# Fitting a helical minibinder to a DUF1707 domain-containing protein

A phenylalanine sits on a strand of our target, a DUF1707 domain-containing protein, amid leucine, methionine and arginine side chains. Facing it is a 66-residue, two-helix minibinder.

Target: MADEQDVPTERGLLRVSDAEREAAAGRLQAAVGEGRLSLEELDRRVAALYAARTRGEMEAVTADLPVEATPKSLRIHRVKSLSRIDGRWQVPAVLTVDCYDALVRLDFRQAAFVHPEVRIELSATKSLLRLRLPPGAVVDANGLVFHKAFVRNRVRPAKGVPGGARFVVTGQLVKGMLILR

Starting binder: SDAEAAMQAFIEAFMDAMEELVDEYDEIAAEAEDGDDDDSRRRKQLLYLKIRFLMDIFYKIIFGNQ

A model of the two together, with the target as the first chain:
């Protein structure tokens, strides 16, 4: 029984996740270290970033920065909740998903890939996870351990399409489902 | 064996049904583009609880009450 509301009050394709906001903050900090932004400008942009409610507003804050400032890792932690990441989000090299009794959807079809390989480290219990992968993606889930869980992998190499991002899925899935498509 | 094939067919059908429920959830979220209203939030909550309930029943059928 969910006895507290931990579900965001508003949801939609225009909303920014906490993880996306944290990643953008990292890009701003890196830009200061690279001499692209002053500390005064960083302060203003961080304030704008945390006031942004839509992806368009967030992307405008970092639009003039190089994509190589994308953070190396992202952690998603969800309990008794519903989560969605989709649209033009920045995909880190390592994505850690730790969830319990949750519905998690990650849609990579419009995402920005800076790294040729994306490692997805799962620690999921009583959860349903669906990953939507772009055309040409290759998935290696040999490192994923299942206990009372099911994996459906409908990802196929696209003939005639140059190699896309490589996804390596590891960790464990207990009493849940993983759908890769 | 026939029993193993029947069990695999059941698991595949259940996963098809779950994927359809997730797609239904996505459709509700897309319809709320101007913001969440009470009806959309209630529908998503009920669908989420249905998914959880069905998963629990499925695991009890396949693995027993554990």
């Amino acid at each position: 029984m969910a006895d507290e509301q931990d579900v965001p009050t508003e949801r939609g394709l225009l909303r920014v996740s906490d993880a996306e906001r944290e990643a953008a903050a990292g890009r701003l900090q890196a830009a200061v270290g690279e001499g692209r932004l002053s500390l005064e400008e960083l302060d203003r942009r961080v304030a704008a970033l945390y006031a942004a409610r839509t992806r368009g507003e967030m992307e405008a804050v970092t639009a003039d920065l190089p994509v190589e400032a994308t953070p190396k890792s992202l952690r998603i932690h969800r309990v008794k909740s519903l989560s969605r990441i989709d649209g033009r989000w920045q995909v880190p090299a390592v994505l850690t998903v730790d969830c319990y009794d949750a519905l998690v959807r990650l849609d990579f079809r419009q995402a920005a890939f800076v790294h040729p390989e994306v490692r997805i480290e799962l620690s999921a219990t009583k959860s349903l996870l669906r990953l939507r992968l772009p055309p040409g993606a290759v998935v290696d889930a040999n490192g994923l351990v299942f206990h009372k869980a099911f994996v459906r992998n409908r990802v196929r190499p696209a003939k005639g399409v140059p190699g896309g991002a490589r996804f390596v899925v590891t960790g464990q899935l207990v009493k849940g489902m993983l759908i890769l498509r | 064996s026939d029993a193993e094939a029947a069990m695999q067919a059941f698991i595949e059908a259940f996963m098809d049904a779950m994927e359809e429920l997730v797609d239904e959830y996505d459709e509700i979220a897309a319809e709320a583009e101007d913001g969440d209203d009470d009806d959309s939030r209630r529908r998503k909550q009920l669908l989420y609880l249905k998914i959880r309930f069905l998963m629990d029943i499925f695991y009890k059928i396949i693995f027993g009450n554990q």

All structures and binding effects here come from prediction, not from experiment. Each step mutates the template, meaning the best design so far. Residues cited with numbers up to 66 are the binder's; those from 80 upward are the target's.

## Step 1: p.Phe14Trp, p.Tyr48Pro, p.Met55Leu

Phe14 grazes Met177, Tyr48 covers Leu82 and Leu103 while hydrogen-bonding to target backbone, and Met55 meets Leu128 and Gly176. With these mutations, the modelled complex seems about as tightly bound, so the template stays. Pro48 keeps only Leu82, Leu55 grazes Leu128 and Trp14 disengages. A new Asp26–Arg84 salt bridge may compensate.

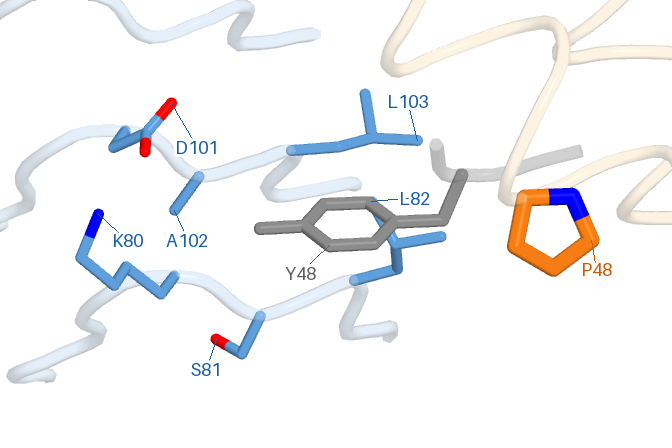
p.Tyr48Pro near Leu82, Asp101 and Leu103, with the old side chain gray, the new orange and target residues blue. Dashes in these pictures mark polar contacts in a single prediction; the description keeps to bonds found in a majority of the models.

## Step 2: p.Gln66Leu

The terminal Gln66 makes a backbone hydrogen bond with Lys175. According to the structural model, leucine leaves binding essentially unaffected, and is not kept. The bond disappears, suggesting it contributes little.

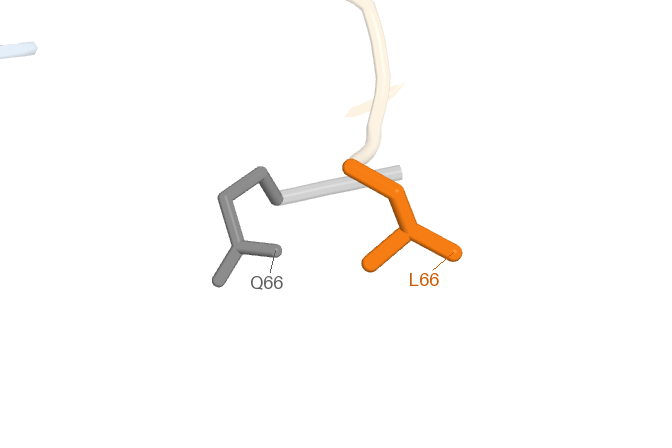
p.Gln66Leu, with the old binder overlaid on the new pose and no target residue nearby.

## Step 3: p.Asp34Ala

Asp34 lies in the binder's loop, without lasting target contact. As a result of the mutation, predicted affinity is gained, and Ala34 enters the template. Alanine makes no lasting contact either, so the contacts do not explain the gain.

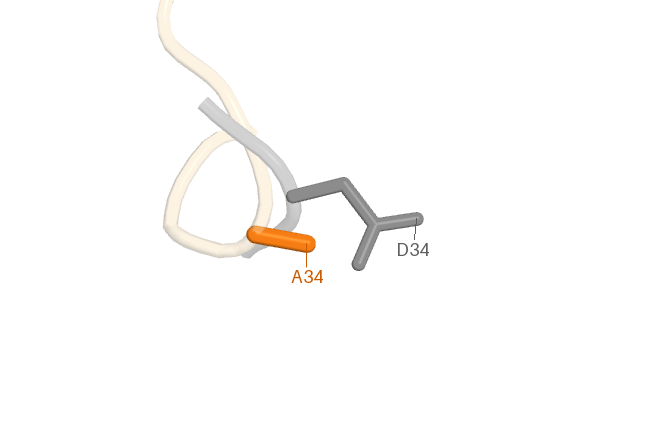
p.Asp34Ala in overlay, with no target residue close enough to draw.

## Step 4: p.Ile11Phe, p.Met18Ile

In helix 1, Ile11 rests on Phe150, and Met18 on Leu128 and Met177. If these mutations go ahead, the template is expected to remain the better binder. Phe11 shifts to Arg152 and Ile179, while Ile18 only brushes Leu103 and Leu128. Either change of shape could loosen the packing.

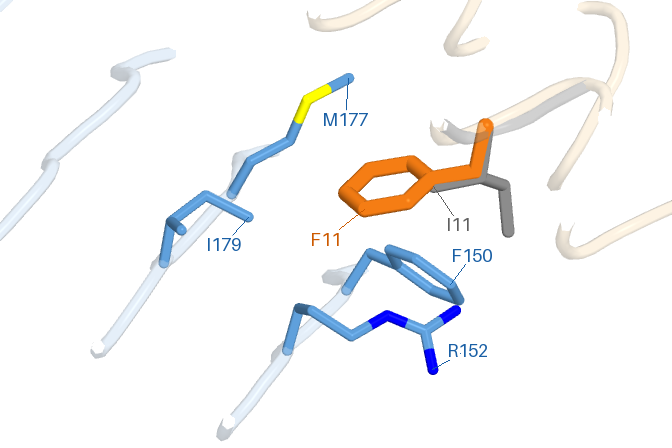
p.Ile11Phe in overlay, beside Phe150, Arg152, Met177 and Ile179.

## Step 5: p.Phe14Lys, p.Glu19Tyr, p.Tyr59Asn

Phe14 touches Met177, Glu19 pairs with Arg152, Arg154 and Arg181, and Tyr59 lies against Phe150, Lys175 and Gly176. According to the prediction, the mutant is far worse at holding the target, and it is dropped. No reliable pose emerges, plausibly because aromatic packing and charge pairing are removed together.

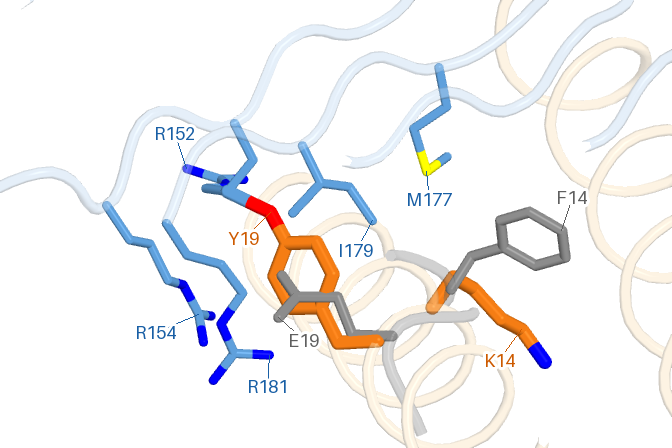
p.Glu19Tyr and p.Phe14Lys with Arg152, Arg154, Met177 and Arg181.

## Step 6: p.Tyr48Phe, p.Arg52Lys, p.Phe53Leu

In helix 2, Tyr48 hydrogen-bonds to the Ser81 and Asp101 backbones, Arg52 pairs with Asp101, and Phe53 has no steady partner. This binder is computed to bind about as strongly as the template, which stands. Phe48 still covers Leu82 and Leu103, Lys52 retains the salt bridge, and Leu53 stays uninvolved. Ring and charge apparently suffice.

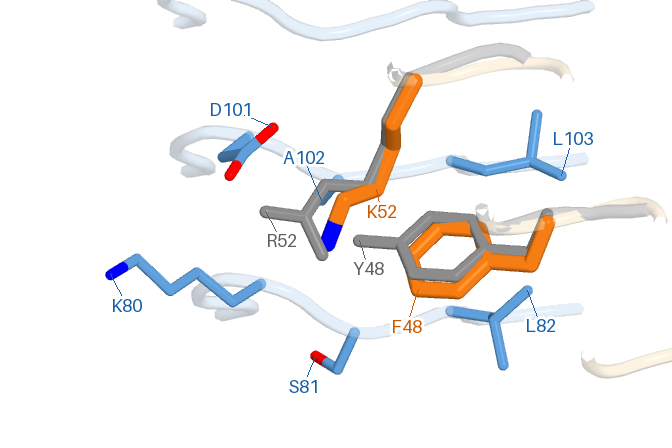
p.Tyr48Phe and p.Arg52Lys with Ser81, Leu82, Asp101 and Leu103.

## Step 7: p.Glu19Asp

Glu19 leans on Ile179 and pairs with Arg152, Arg154 and Arg181. With aspartate, the predicted complex seems more tightly bound, and becomes the template. Asp19 trades Arg152 for Arg130, while Met15 gains Val151 and Tyr59 bonds to the Lys148 backbone. The same charge, one methylene shorter, probably sits better among the arginines.

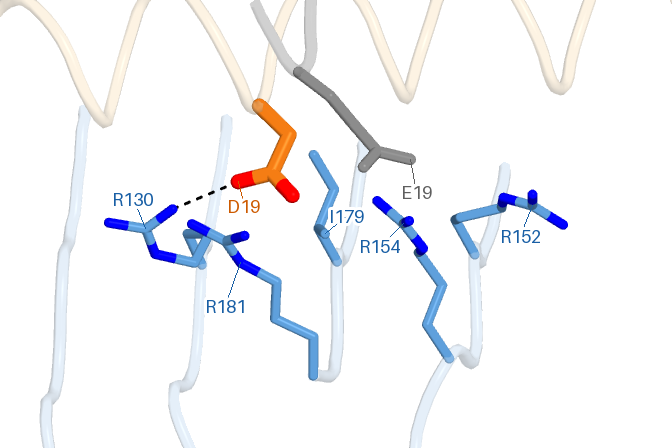
p.Glu19Asp among Arg130, Arg152, Arg154 and Arg181.

## Step 8: p.Leu46Ala

Leu46, in helix 2, has no stable target contact. In the model, alanine leaves binding much the same, and is not adopted. It too stays clear of the target, which likely explains the indifference.

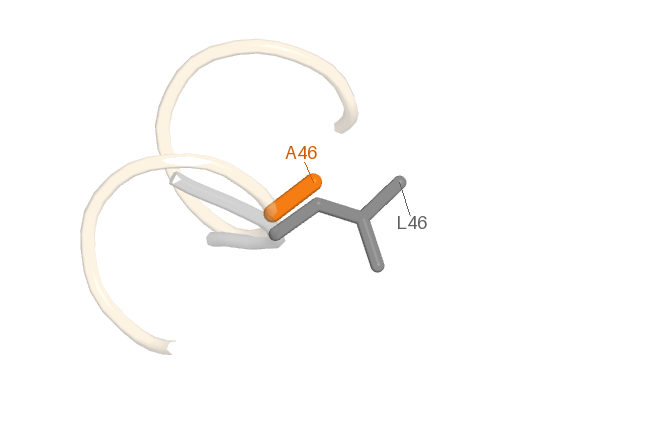
p.Leu46Ala, with no target residue within drawing range.

## Step 9: p.Phe14Tyr

Phe14 sits against Met177. With the added hydroxyl, predicted affinity is lost, so phenylalanine stays. Tyr14 still reaches Met177, but the Met18–Leu128, Asp19–Arg154 and Tyr59–Lys148 contacts vanish. A polar group may unsettle this nonpolar spot.

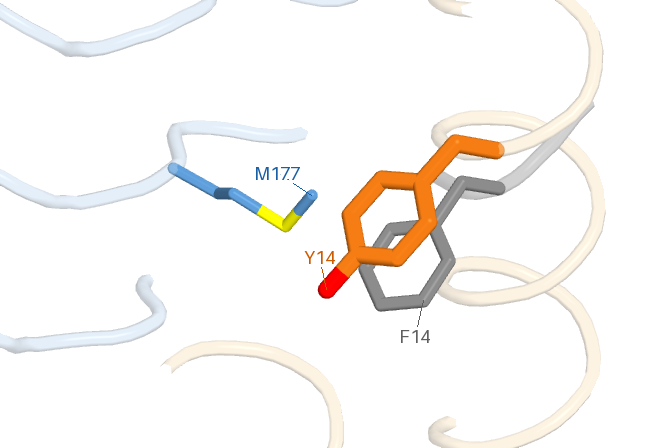
p.Phe14Tyr beside Met177.

## Step 10: p.Asp19Glu, p.Asp23Ser

Both aspartates pair with Arg130 and Arg181, and Asp19 also with Arg154. If both are replaced, the template is predicted to be by far the better binder, so we keep it. Glu19 pairs with Arg152 and Arg181, and Ser23 merely brushes Arg130. Reversing step 7 probably costs something, and removing the neighbouring charge may compound it.

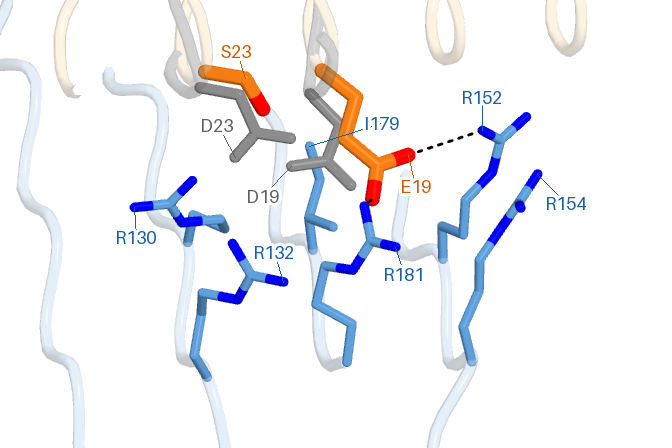
p.Asp19Glu and p.Asp23Ser facing Arg130, Arg152, Arg154 and Arg181.

## Step 11: p.Gln45Trp, p.Ile51Trp, p.Tyr59Ser

Gln45 is uninvolved, Ile51 grazes Leu103 and Leu128, and Tyr59 lies against Phe150 and Lys175, bonding to the Lys148 and Gly176 backbones. The prediction makes this binder worse at holding the target, and it is discarded. Trp51 reaches Asp101, Ala102 and Leu103, but Trp45 and Ser59 find no steady partner. The new packing may not repay the lost tyrosine.

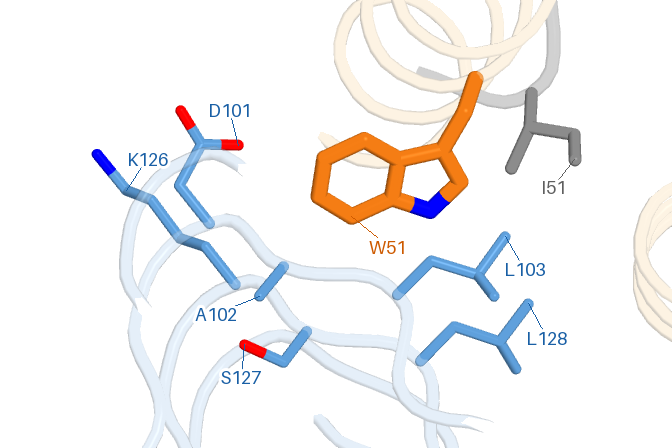
p.Ile51Trp near Asp101, Ala102, Leu103 and Leu128.

## Step 12: p.Met15Arg, p.Asp19Glu, p.Glu33His

Met15 nestles among Phe150, Val151, Arg152 and Met177, Asp19 engages the arginines, and loop residue Glu33 is free. This binder is computed to bind far more weakly than the template, and is set aside. It cannot be placed with confidence. Arg15 would bring positive charge into nonpolar packing beside Arg152, a plausible but unisolated cause.

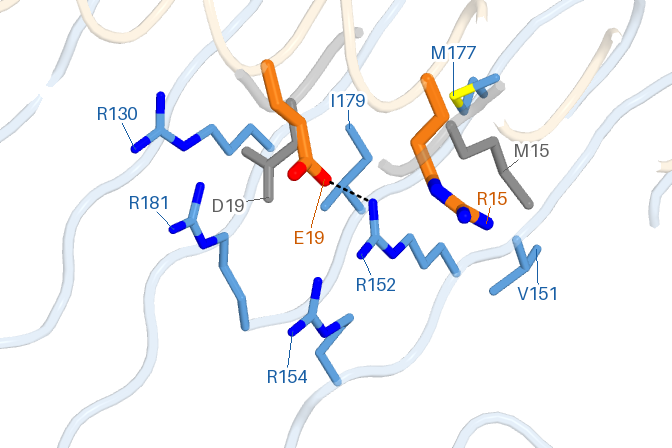
p.Met15Arg and p.Asp19Glu with Arg130, Val151, Arg152, Met177 and Arg181.

## Step 13: p.Glu20Arg, p.Ala30Asp, p.Tyr48Phe

Glu20 and Ala30 lack steady contacts, and Tyr48 now touches only Leu82 and Leu103. With these mutations, the modelled complex seems more tightly bound, and all are carried forward. Asp30 pairs with Arg84, Phe48 adds Lys80 and Ser81, and Arg20 stays free. The salt bridge is a tempting explanation, since Phe48 belongs to a neutral set in step 6, but no mutation is tested alone.

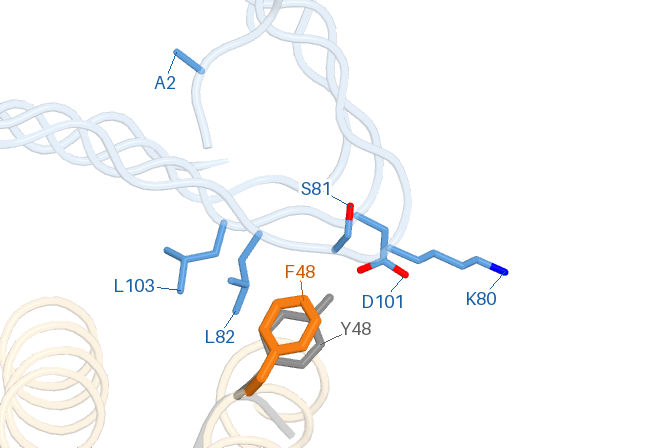
p.Tyr48Phe against Lys80, Ser81, Leu82 and Leu103.

## Step 14: p.Phe14Thr, p.Met18Gly, p.Ala29Ile

Phe14 contacts Met177, Met18 contacts Leu128, and Ala29 skims Arg84. As a result of these mutations, much predicted affinity is lost, and the template stays. Thr14 keeps Met177 and Ile29 meets Arg84, but Gly18 scarcely reaches Leu128 and Ile179. Lost nonpolar bulk and glycine's poor helix propensity may both contribute.

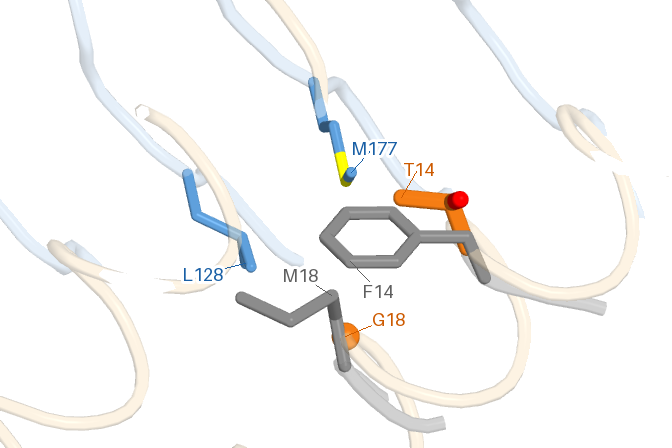
p.Met18Gly and p.Phe14Thr over Leu128 and Met177.

## Step 15: p.Met55Leu

Met55 now lies on Gly176 and Met177. According to the model, leucine leaves binding about unchanged, so methionine remains. Leu55 adds Ser127 and Leu128, while elsewhere the Glu12–Arg152 salt bridge opens. A similarly sized nonpolar side chain seems to serve equally well.

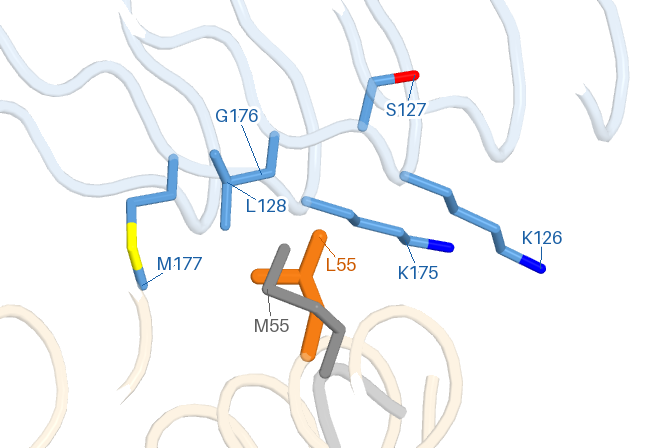
p.Met55Leu with Ser127, Leu128, Gly176 and Met177.

## Step 16: p.Ile11Val

Ile11 leans on Phe150. If valine goes in, the template is expected to be matched as a binder, and is therefore retained. Val11 preserves the contact, so the extra carbon appears dispensable.

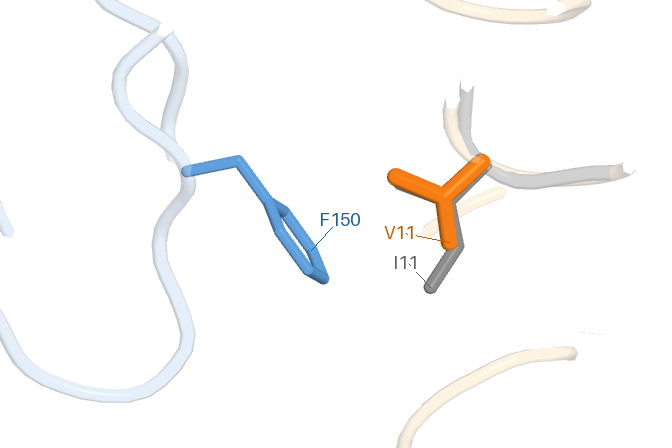
p.Ile11Val in overlay, beside Phe150.

## Step 17: p.Tyr25Ile, p.Glu33Arg

Tyr25 rests on Leu82 and Arg105, while Glu33 has no target partner. According to the prediction, the pair makes the binder better at holding the target, and both join the template. Ile25 only skims Leu103 and Arg105, Arg33 remains free, and Phe48 gains Ala102. These contacts do not clearly explain the improvement.

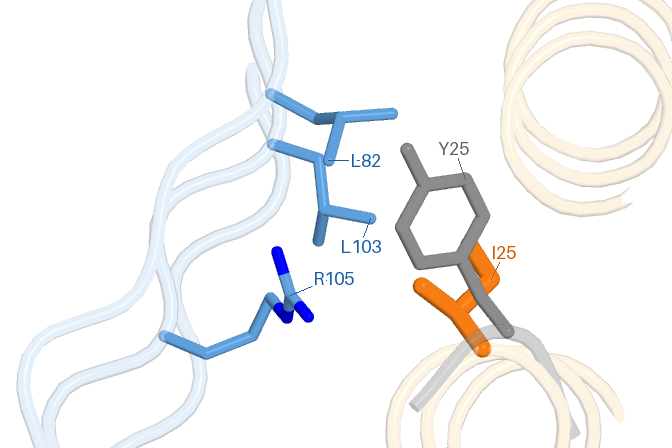
p.Tyr25Ile near Leu82, Leu103 and Arg105.

## Step 18: p.Ile25Tyr, p.Met55Phe

Ile25 skims Leu103 and Arg105, and Met55 now touches Leu128. This binder is computed to bind more weakly than the template, and is not kept. Tyr25 regains Leu82, and Phe55 spreads across Lys126 to Leu128 and Lys175 to Met177. More contact need not help: either ring may crowd the interface.

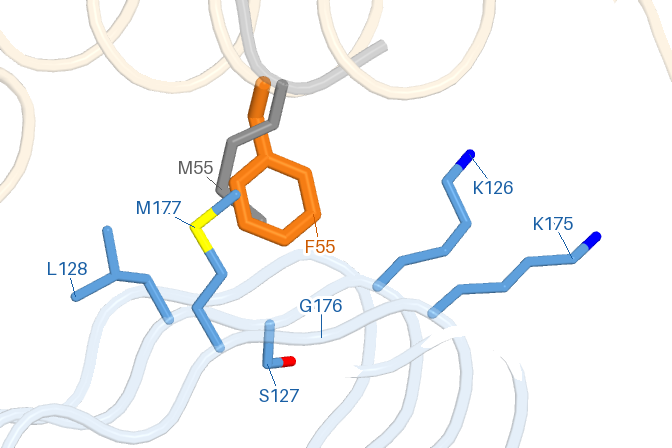
p.Met55Phe with Lys126, Leu128, Lys175 and Met177.

## The resulting design

The best design is the template from step 17, predicted to bind far better than the start. It carries p.Glu19Asp, p.Glu20Arg, p.Tyr25Ile, p.Ala30Asp, p.Glu33Arg, p.Asp34Ala and p.Tyr48Phe.

Final binder: SDAEAAMQAFIEAFMDAMDRLVDEIDEIADEARAGDDDDSRRRKQLLFLKIRFLMDIFYKIIFGNQ

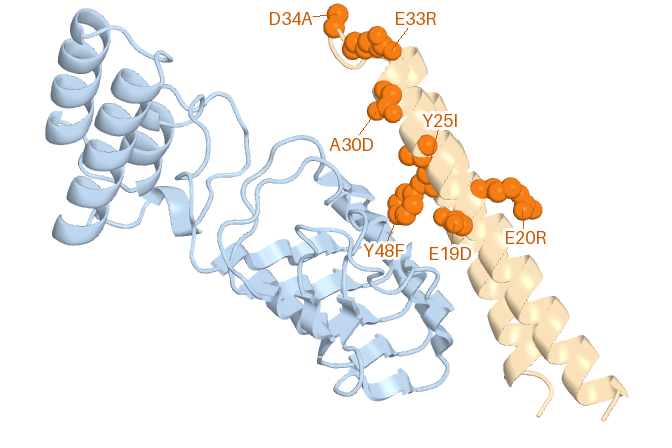
The final complex, target pale blue and binder pale orange, with side chains that differ from the start as orange spheres.

## What this target wants

The predictions favor an acidic stripe along helix 1. Binder Asp16, Asp19, Asp23, Asp26 and Asp30 meet a band of target arginines: Arg152, Arg181, Arg130, Arg105 and Arg84. At position 19, aspartate is preferred to glutamate.

Alongside, they favor nonpolar packing. Binder Ile11, Phe14, Met15, Met18, Val22, Met55, Phe58, Tyr59 and Phe63 cover target Phe150, Met177 and Leu128, while Phe48 covers Leu82 and Leu103. Valine is tolerated at 11, leucine at 55, and either arginine or lysine at 52, opposite Asp101.

They disfavor tyrosine at 14. On the less direct evidence of combined mutations, they also suggest avoiding aromatic rings at 11, 25 and 55, positive charge at 14 and 15, glycine or isoleucine at 18, loss of the acid at 23, and small polar residues at 59.